Mutating a minibinder against a DUF3307 protein

The target is a DUF3307 domain-containing protein from Micromonosporaceae.

Target sequence: MTAEQLTVQATFGVALLALLIGHQLGDHIAQTDRQAEHKAGAGWTGAKAMAGHLIGYHVTAAVVLAGTAYTLALPLSATGLAAGFGFSVVTHAILDRRRPVARLLRLTRSPAFVEQTSPVCGMYVADQALHWLALLVSALLIARL

Starting binder: SAEEFLKLFFKAVEKGDIAGMWAAAIGAMIPEDDVEFRERYIKRLENGEDSAEILKAGIDYFA

Structure prediction before any mutation:
């Protein structure tokens, strides 16, 4: 395995972990109740809430990633960052507006999980799985480009 | 739709067009009910207009 291959793999692993930490901070700590309530809504109120959430979320993720990559001396390219963060902006907007998780669970014949609130909320858990899948793609883009 | 911005986003990635990547990403934030601005913005991206100018228009929309 070449040093280049090791660098790509390390960058991917660190980027994914940084994005996952940033996601938890951005969606669950930094997001305001007003943003969560209004971001899927119509009109300018919805647009402001969505933009505010996406900016706060991605600034948070960028700080976590920049801090860890700088500390570990891992290379980040402008192309990789634009591709990774751009993909995350697009997909996060889709997931937060379209809320496809309930539809997906019904199509996969998991309707009981849509209704579940114990021991965990099924809708929340399934939605988070989709967000994490999108972050995997973002980390791949960051590492490869 | 948001799906159109995803397609345009990956076209910008294929070209290495950093300004185009950000223009598509900011476009996805535009409210879906502002149909006229969204459709004009999408057409500019599809037609290959200057990505930096399109990005500026997207940023100015939210200013």
């Amino acid at each position: 395995m070449t040093a280049e291959q090791l660098t790509v793999q390390a960058t991917f692993g660190v980027a994914l972990l940084a994005l996952l930490i940033g996601h938890q901070l951005g969606d669950h700590i930094a997001q305001t109740d007003r943003q969560a309530e209004h971001k899927a809504g119509a009109g300018w109120t919805g647009a402001k809430a969505m933009a505010g959430h996406l900016i706060g979320y991605h600034v948070t993720a960028a700080v976590v990633l920049a801090g860890t990559a700088y500390t570990l001396a891992l290379p980040l390219s402008a192309t990789g960052l634009a591709a990774g963060f751009g993909f995350s902006v697009v997909t996060h907007a889709i997931l937060d507006r379209r809320r496809p998780v309930a539809r997906l669970l019904r199509l996969t014949r998991s309707p009981a999980f849509v209704e579940q609130t114990s021991p965990v909320c099924g809708m929340y858990v399934a939605d988070q799985a989709l967000h994490w899948l999108a972050l995997l793609v973002s980390a791949l883009l960051i590492a490869r480009l | 739709s948001a799906e159109e911005f995803l397609k345009l986003f990956f076209k910008a990635v294929e070209k290495g067009d950093i300004a185009g990547m950000w223009a598509a990403a900011i476009g996805a934030m535009i409210p879906e009910d502002d149909v006229e601005f969204r459709e004009r913005y999408i057409k500019r991206l599809e037609n290959g207009e200057d990505s930096a100018e399109i990005l500026k228009a997207g940023i100015d929309y939210f200013a």

All structures and binding effects here are computed predictions, not experimental measurements.

Problem 1. With the starting binder as incumbent, what does I18→D/D33→E do?

Solution. Computed binding drops sharply. In the incumbent, helix 2 residue I18 rests on target A78, T79 and A82, and loop residue D33 hydrogen-bonds to the target's G43 backbone. The mutant has no reliable docked structure, so neither mutation can be singled out.

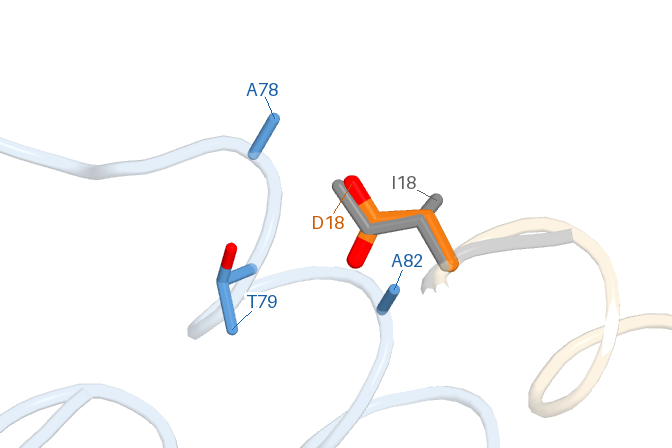
I18→D beside target A78, T79 and A82, with the old side chain gray, the new one orange and target residues blue. Dashes in these pictures mark polar contacts in a single prediction; some don't hold up in repeat predictions, and the text doesn't count them.

Problem 2. How does D33→E/F62→H fare?

Solution. It is expected to be a much weaker binder, and its placement is uncertain. F62, on helix 4, covers target W44, A47 and A51. Histidine is smaller and more polar, and may suit that nonpolar patch poorly.

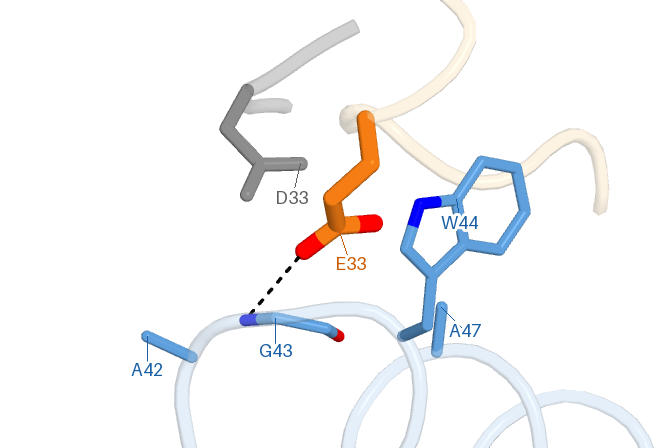
D33→E near target A42, G43, W44 and A47.

Problem 3. What follows from A2→D/I18→D?

Solution. Computed binding goes up, and this mutant becomes the incumbent. On helix 1, D2 keeps alanine's contact with target I94 and adds salt bridges to target R97 and R98. D18 gives up target A78 but hydrogen-bonds to T79, while binder E32 also pairs with target R98. Matching acids to arginines plausibly helps, though the mutations share the credit.

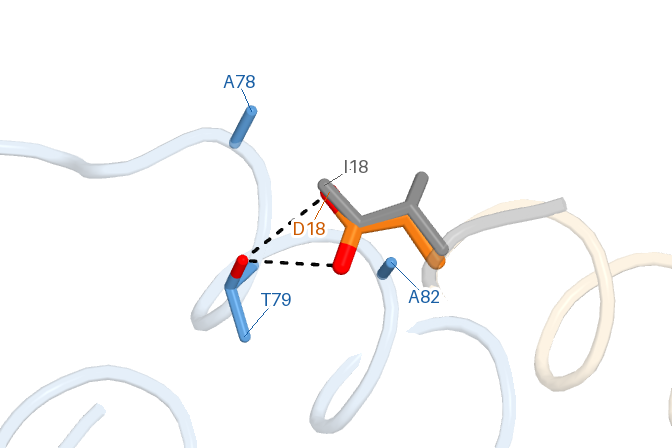
I18→D beside target A78, T79 and A82.

Problem 4. What happens with D33→E/F62→L?

Solution. Predicted binding falls steeply, with no dependable pose. Leucine stays hydrophobic but lacks the ring that F62 lays against target W44 and A51. That loss may matter, although D33→E again confounds the comparison.

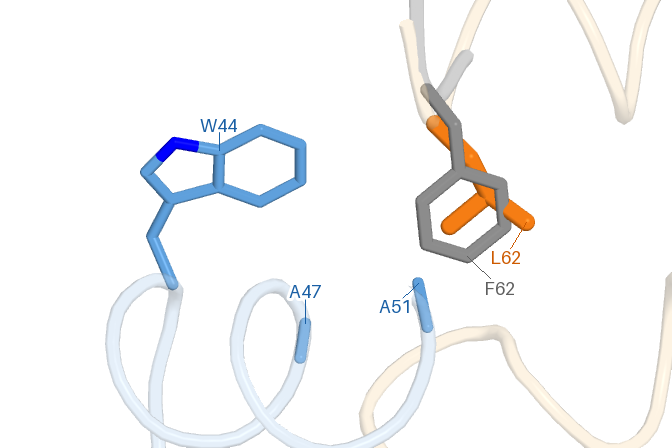
F62→L beside target W44, A47 and A51.

Problem 5. What is the effect of R44→A/E53→D?

Solution. Computed binding is essentially unchanged, so the incumbent stays. These positions, on binder helices 3 and 4, make no lasting contact with the target before or after.

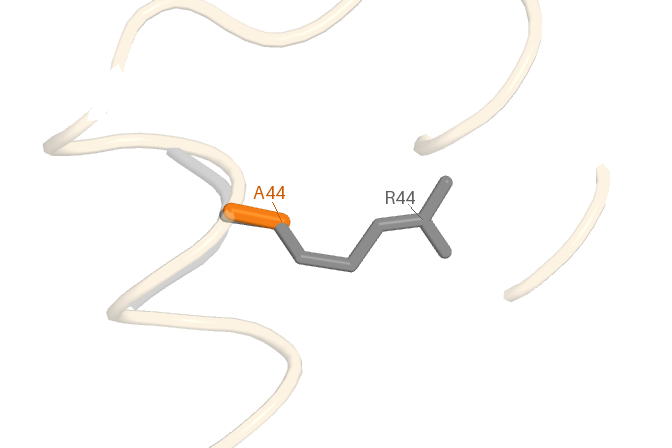
R44→A, with no target residue near enough to draw.

Problem 6. How does F9→L/D33→I/F62→I compare?

Solution. A far weaker binder is expected, and no clear pose emerges. F9, on helix 1, lies across target A83, G86 and F87, where small residues leave room for a ring. Removing both rings may cost packing, while position 33 loses its ability to hydrogen-bond through the side chain.

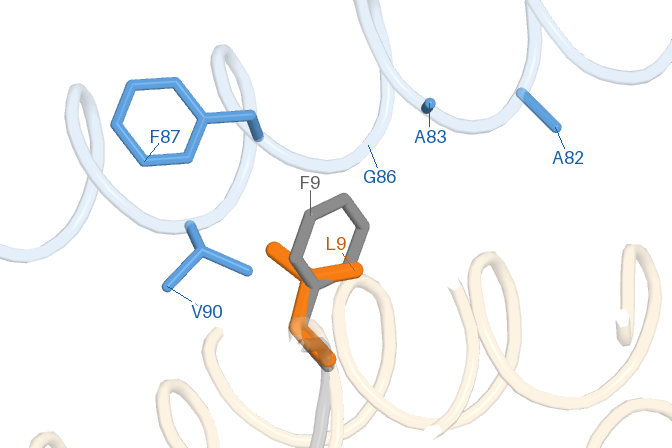
F9→L among target A82, A83, G86, F87 and V90.

Problem 7. What does E53→D/F62→L do?

Solution. Computed binding goes down heavily, and the docking is unreliable. Since E53→D appeared harmless in Problem 5, suspicion falls on removing F62 from target W44 and A51.

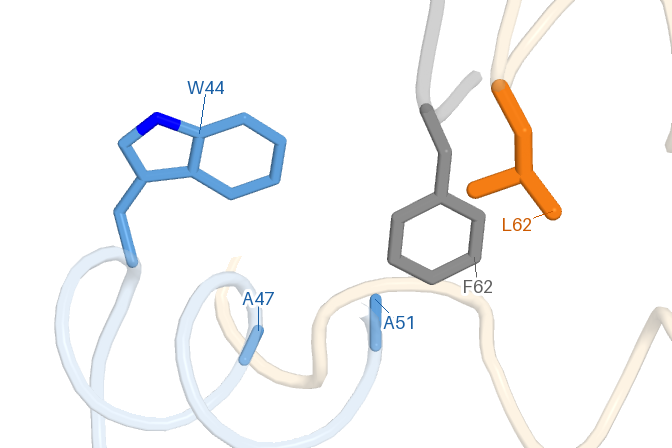
F62→L next to target W44, A47 and A51.

Problem 8. What comes of K11→R/G48→D?

Solution. This mutant is expected to bind much more weakly. Neither position engages the target, but binder F62 loses target W44, binder R38 approaches the like-charged target R97, and binder W22 gains target G86. Replacing a loop glycine might strain the fold; the contacts alone do not explain the result.

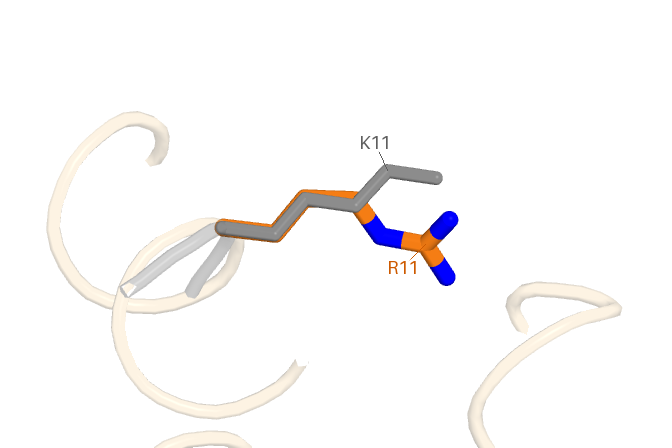
K11→R, with no target residue in drawing range.

Problem 9. And K11→R/D33→E?

Solution. It is expected to be a stronger binder and takes over as incumbent. The longer E33 keeps the hydrogen bond to target G43 and now nestles against that residue. R11, on helix 1, stays clear of the target. Binder M29 gains target I55, and binder E32 leans on target R97.

The R38 charge proximity and F62's loss of target W44 recur here, making G48→D the likelier culprit in Problem 8. Why D33→E fares differently than in Problem 1 is unclear, though the binder now carries D2.

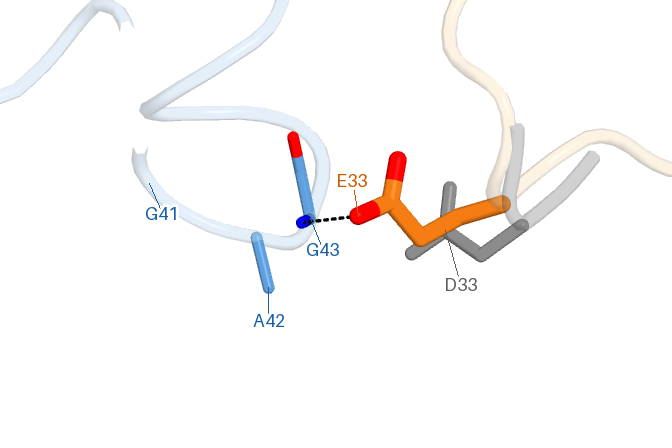
D33→E beside target G41, A42 and G43.

Problem 10. How does G20→A/E32→A/I59→L perform?

Solution. Computed binding declines greatly. Positions 20 and 59 have no stable target contact either way, but shortening loop residue E32 removes its contact with target R97. Binder D2 also loses its salt bridge to target R98, and M29 leaves target I55. Losing an acid beside the arginines may contribute, as may changes within the binder.

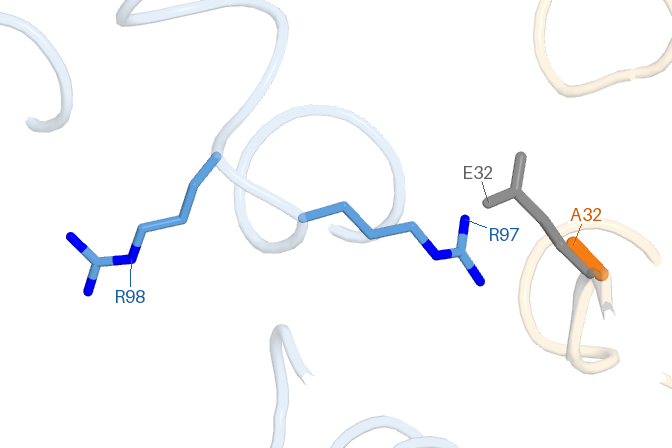
E32→A near target R97 and R98.

Problem 11. What results from M21→V/E33→D?

Solution. Expect a much weaker binder. On helix 2, M21 spans target A82 and A83, whereas valine reaches only A82. D33 retains the hydrogen bond to target G43 but not the packing, and binder M29 loses target I55. New contacts, from binder V13 to target A83 and binder F62 to target W44, apparently cannot offset the shorter side chains.

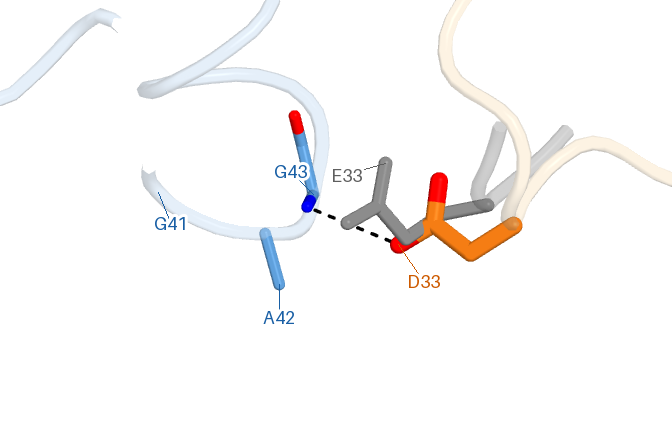
E33→D beside target G41, A42 and G43.

Problem 12. What does D18→V/W22→F/E32→A bring?

Solution. Computed binding plunges, leaving no trustworthy pose. Valine cannot reproduce D18's side-chain hydrogen bonding at target T79, phenylalanine offers target A82 and F85 less surface than W22, and alanine lacks E32's reach toward target R97. Any of these could matter.

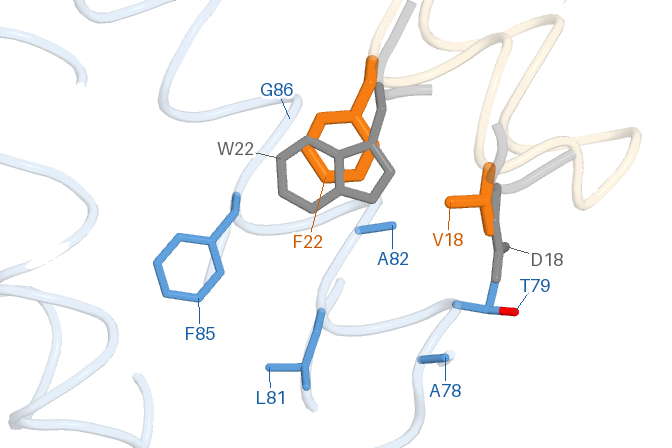
D18→V and W22→F along target A78, T79, L81, A82, F85 and G86.

Problem 13. How does F9→H/F10→H fare?

Solution. The mutant is expected to be far weaker, with no settled position on the target. Both phenylalanines press on target F87, and F9 also covers A83 and G86. Polar rings are probably a poor match for this greasy surface.

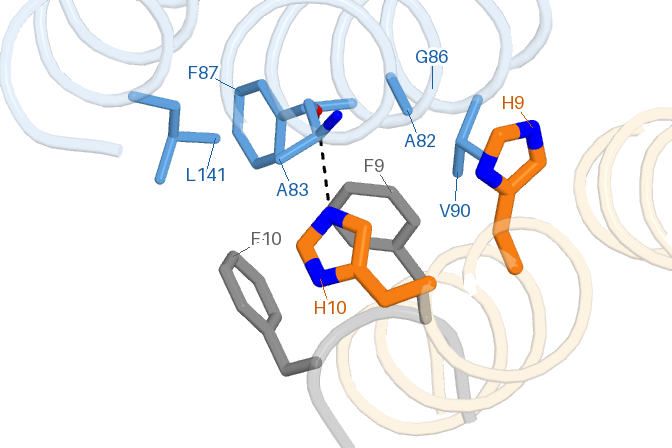
F9→H and F10→H near target A82, A83, G86, F87, V90 and L141.

Problem 14. What happens with R38→Y/R44→A/F62→L?

Solution. Computed binding rises, giving a new incumbent. On helix 3, neutral Y38 removes a positive charge near target R97 without making a steady contact itself, which plausibly relieves repulsion. A44 remains off the interface. L62 lets go of target A51, but F62 had already lost target W44, perhaps explaining why leucine is tolerated now.

Binder D2 gains packing against target R97 while losing its salt bridge to R98. Binder A28 and E32 lose packing on target V90 and R97, respectively.

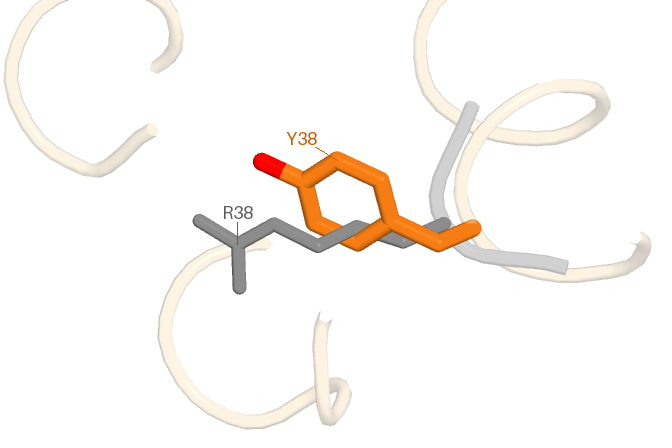
R38→Y, with no target residue near enough to show.

Problem 15. What is the effect of A28→D/P31→F?

Solution. Computed binding goes down sharply, and no convincing pose is found. A28, on helix 2, hydrogen-bonds through its backbone to target R97, while loop residue P31 sits against target W44 and A47. Larger side chains may crowd these sites, and losing proline may loosen the loop.

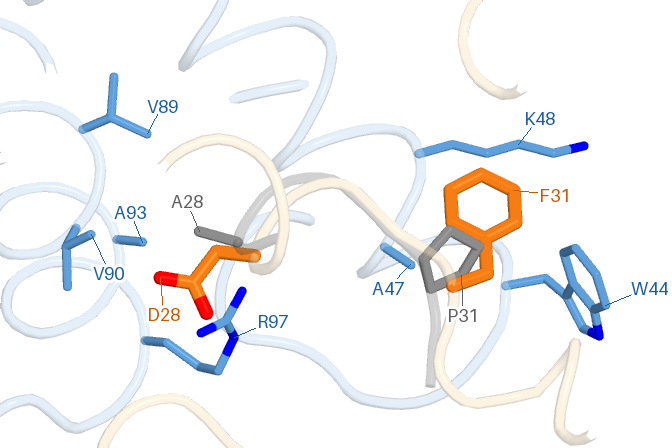
A28→D and P31→F among target W44, A47, K48, V89, V90, A93 and R97.

Problem 16. How does S1→D/P31→D/E33→R compare?

Solution. A much weaker binder is predicted. S1 only grazes target R98, and D1 makes no stable contact. D31 keeps target A47 but loses W44. R33 merely brushes the target, giving up E33's hydrogen bond to G43 and its packing on G43 and W44. Binder D34 also leaves target W44, so disrupted loop contacts are a likely cause.

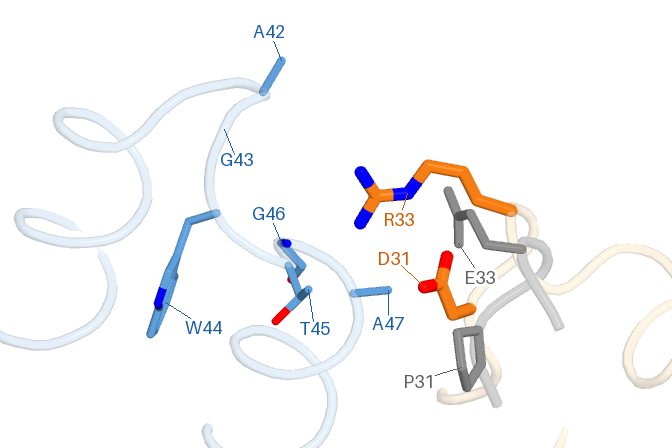
E33→R and P31→D beside target A42, G43, W44, T45, G46 and A47.

The best design is the mutant from Problem 14, which carries A2→D/K11→R/I18→D/D33→E/R38→Y/R44→A/F62→L and is expected to be a far stronger binder than the start.

Final binder: SDEEFLKLFFRAVEKGDDAGMWAAAIGAMIPEEDVEFYERYIKALENGEDSAEILKAGIDYLA

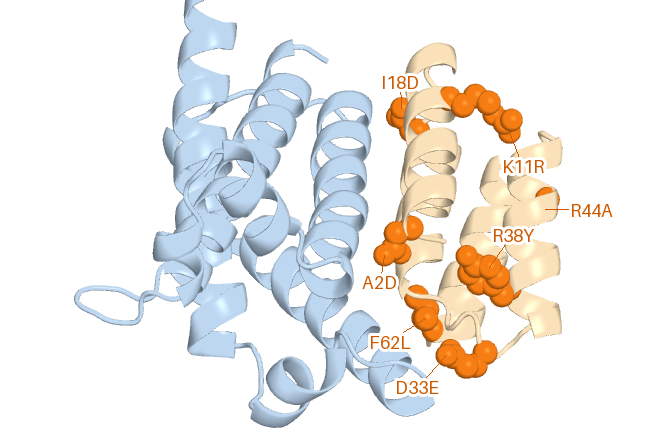
The final complex, with the target pale blue, the binder pale orange and side chains that differ from the start as orange spheres.

The predictions favor a hydrophobic center: binder L6, F9 and F10 around target F87, M21 and W22 around target A82, small A25 against target G86 and V89, and M29 on target A51, L54 and I55. At the edges they favor acids, with D2 and E3 facing target R97 and R98, D18 at target T79, and E33 at target G43. Keep A28 small, and retain P31, E32 and G48. Avoid polar or smaller replacements in the center, positive charge near target R97, and removing F62's ring while it still touches target W44. These preferences come from combined mutations, so each may depend on its neighbors.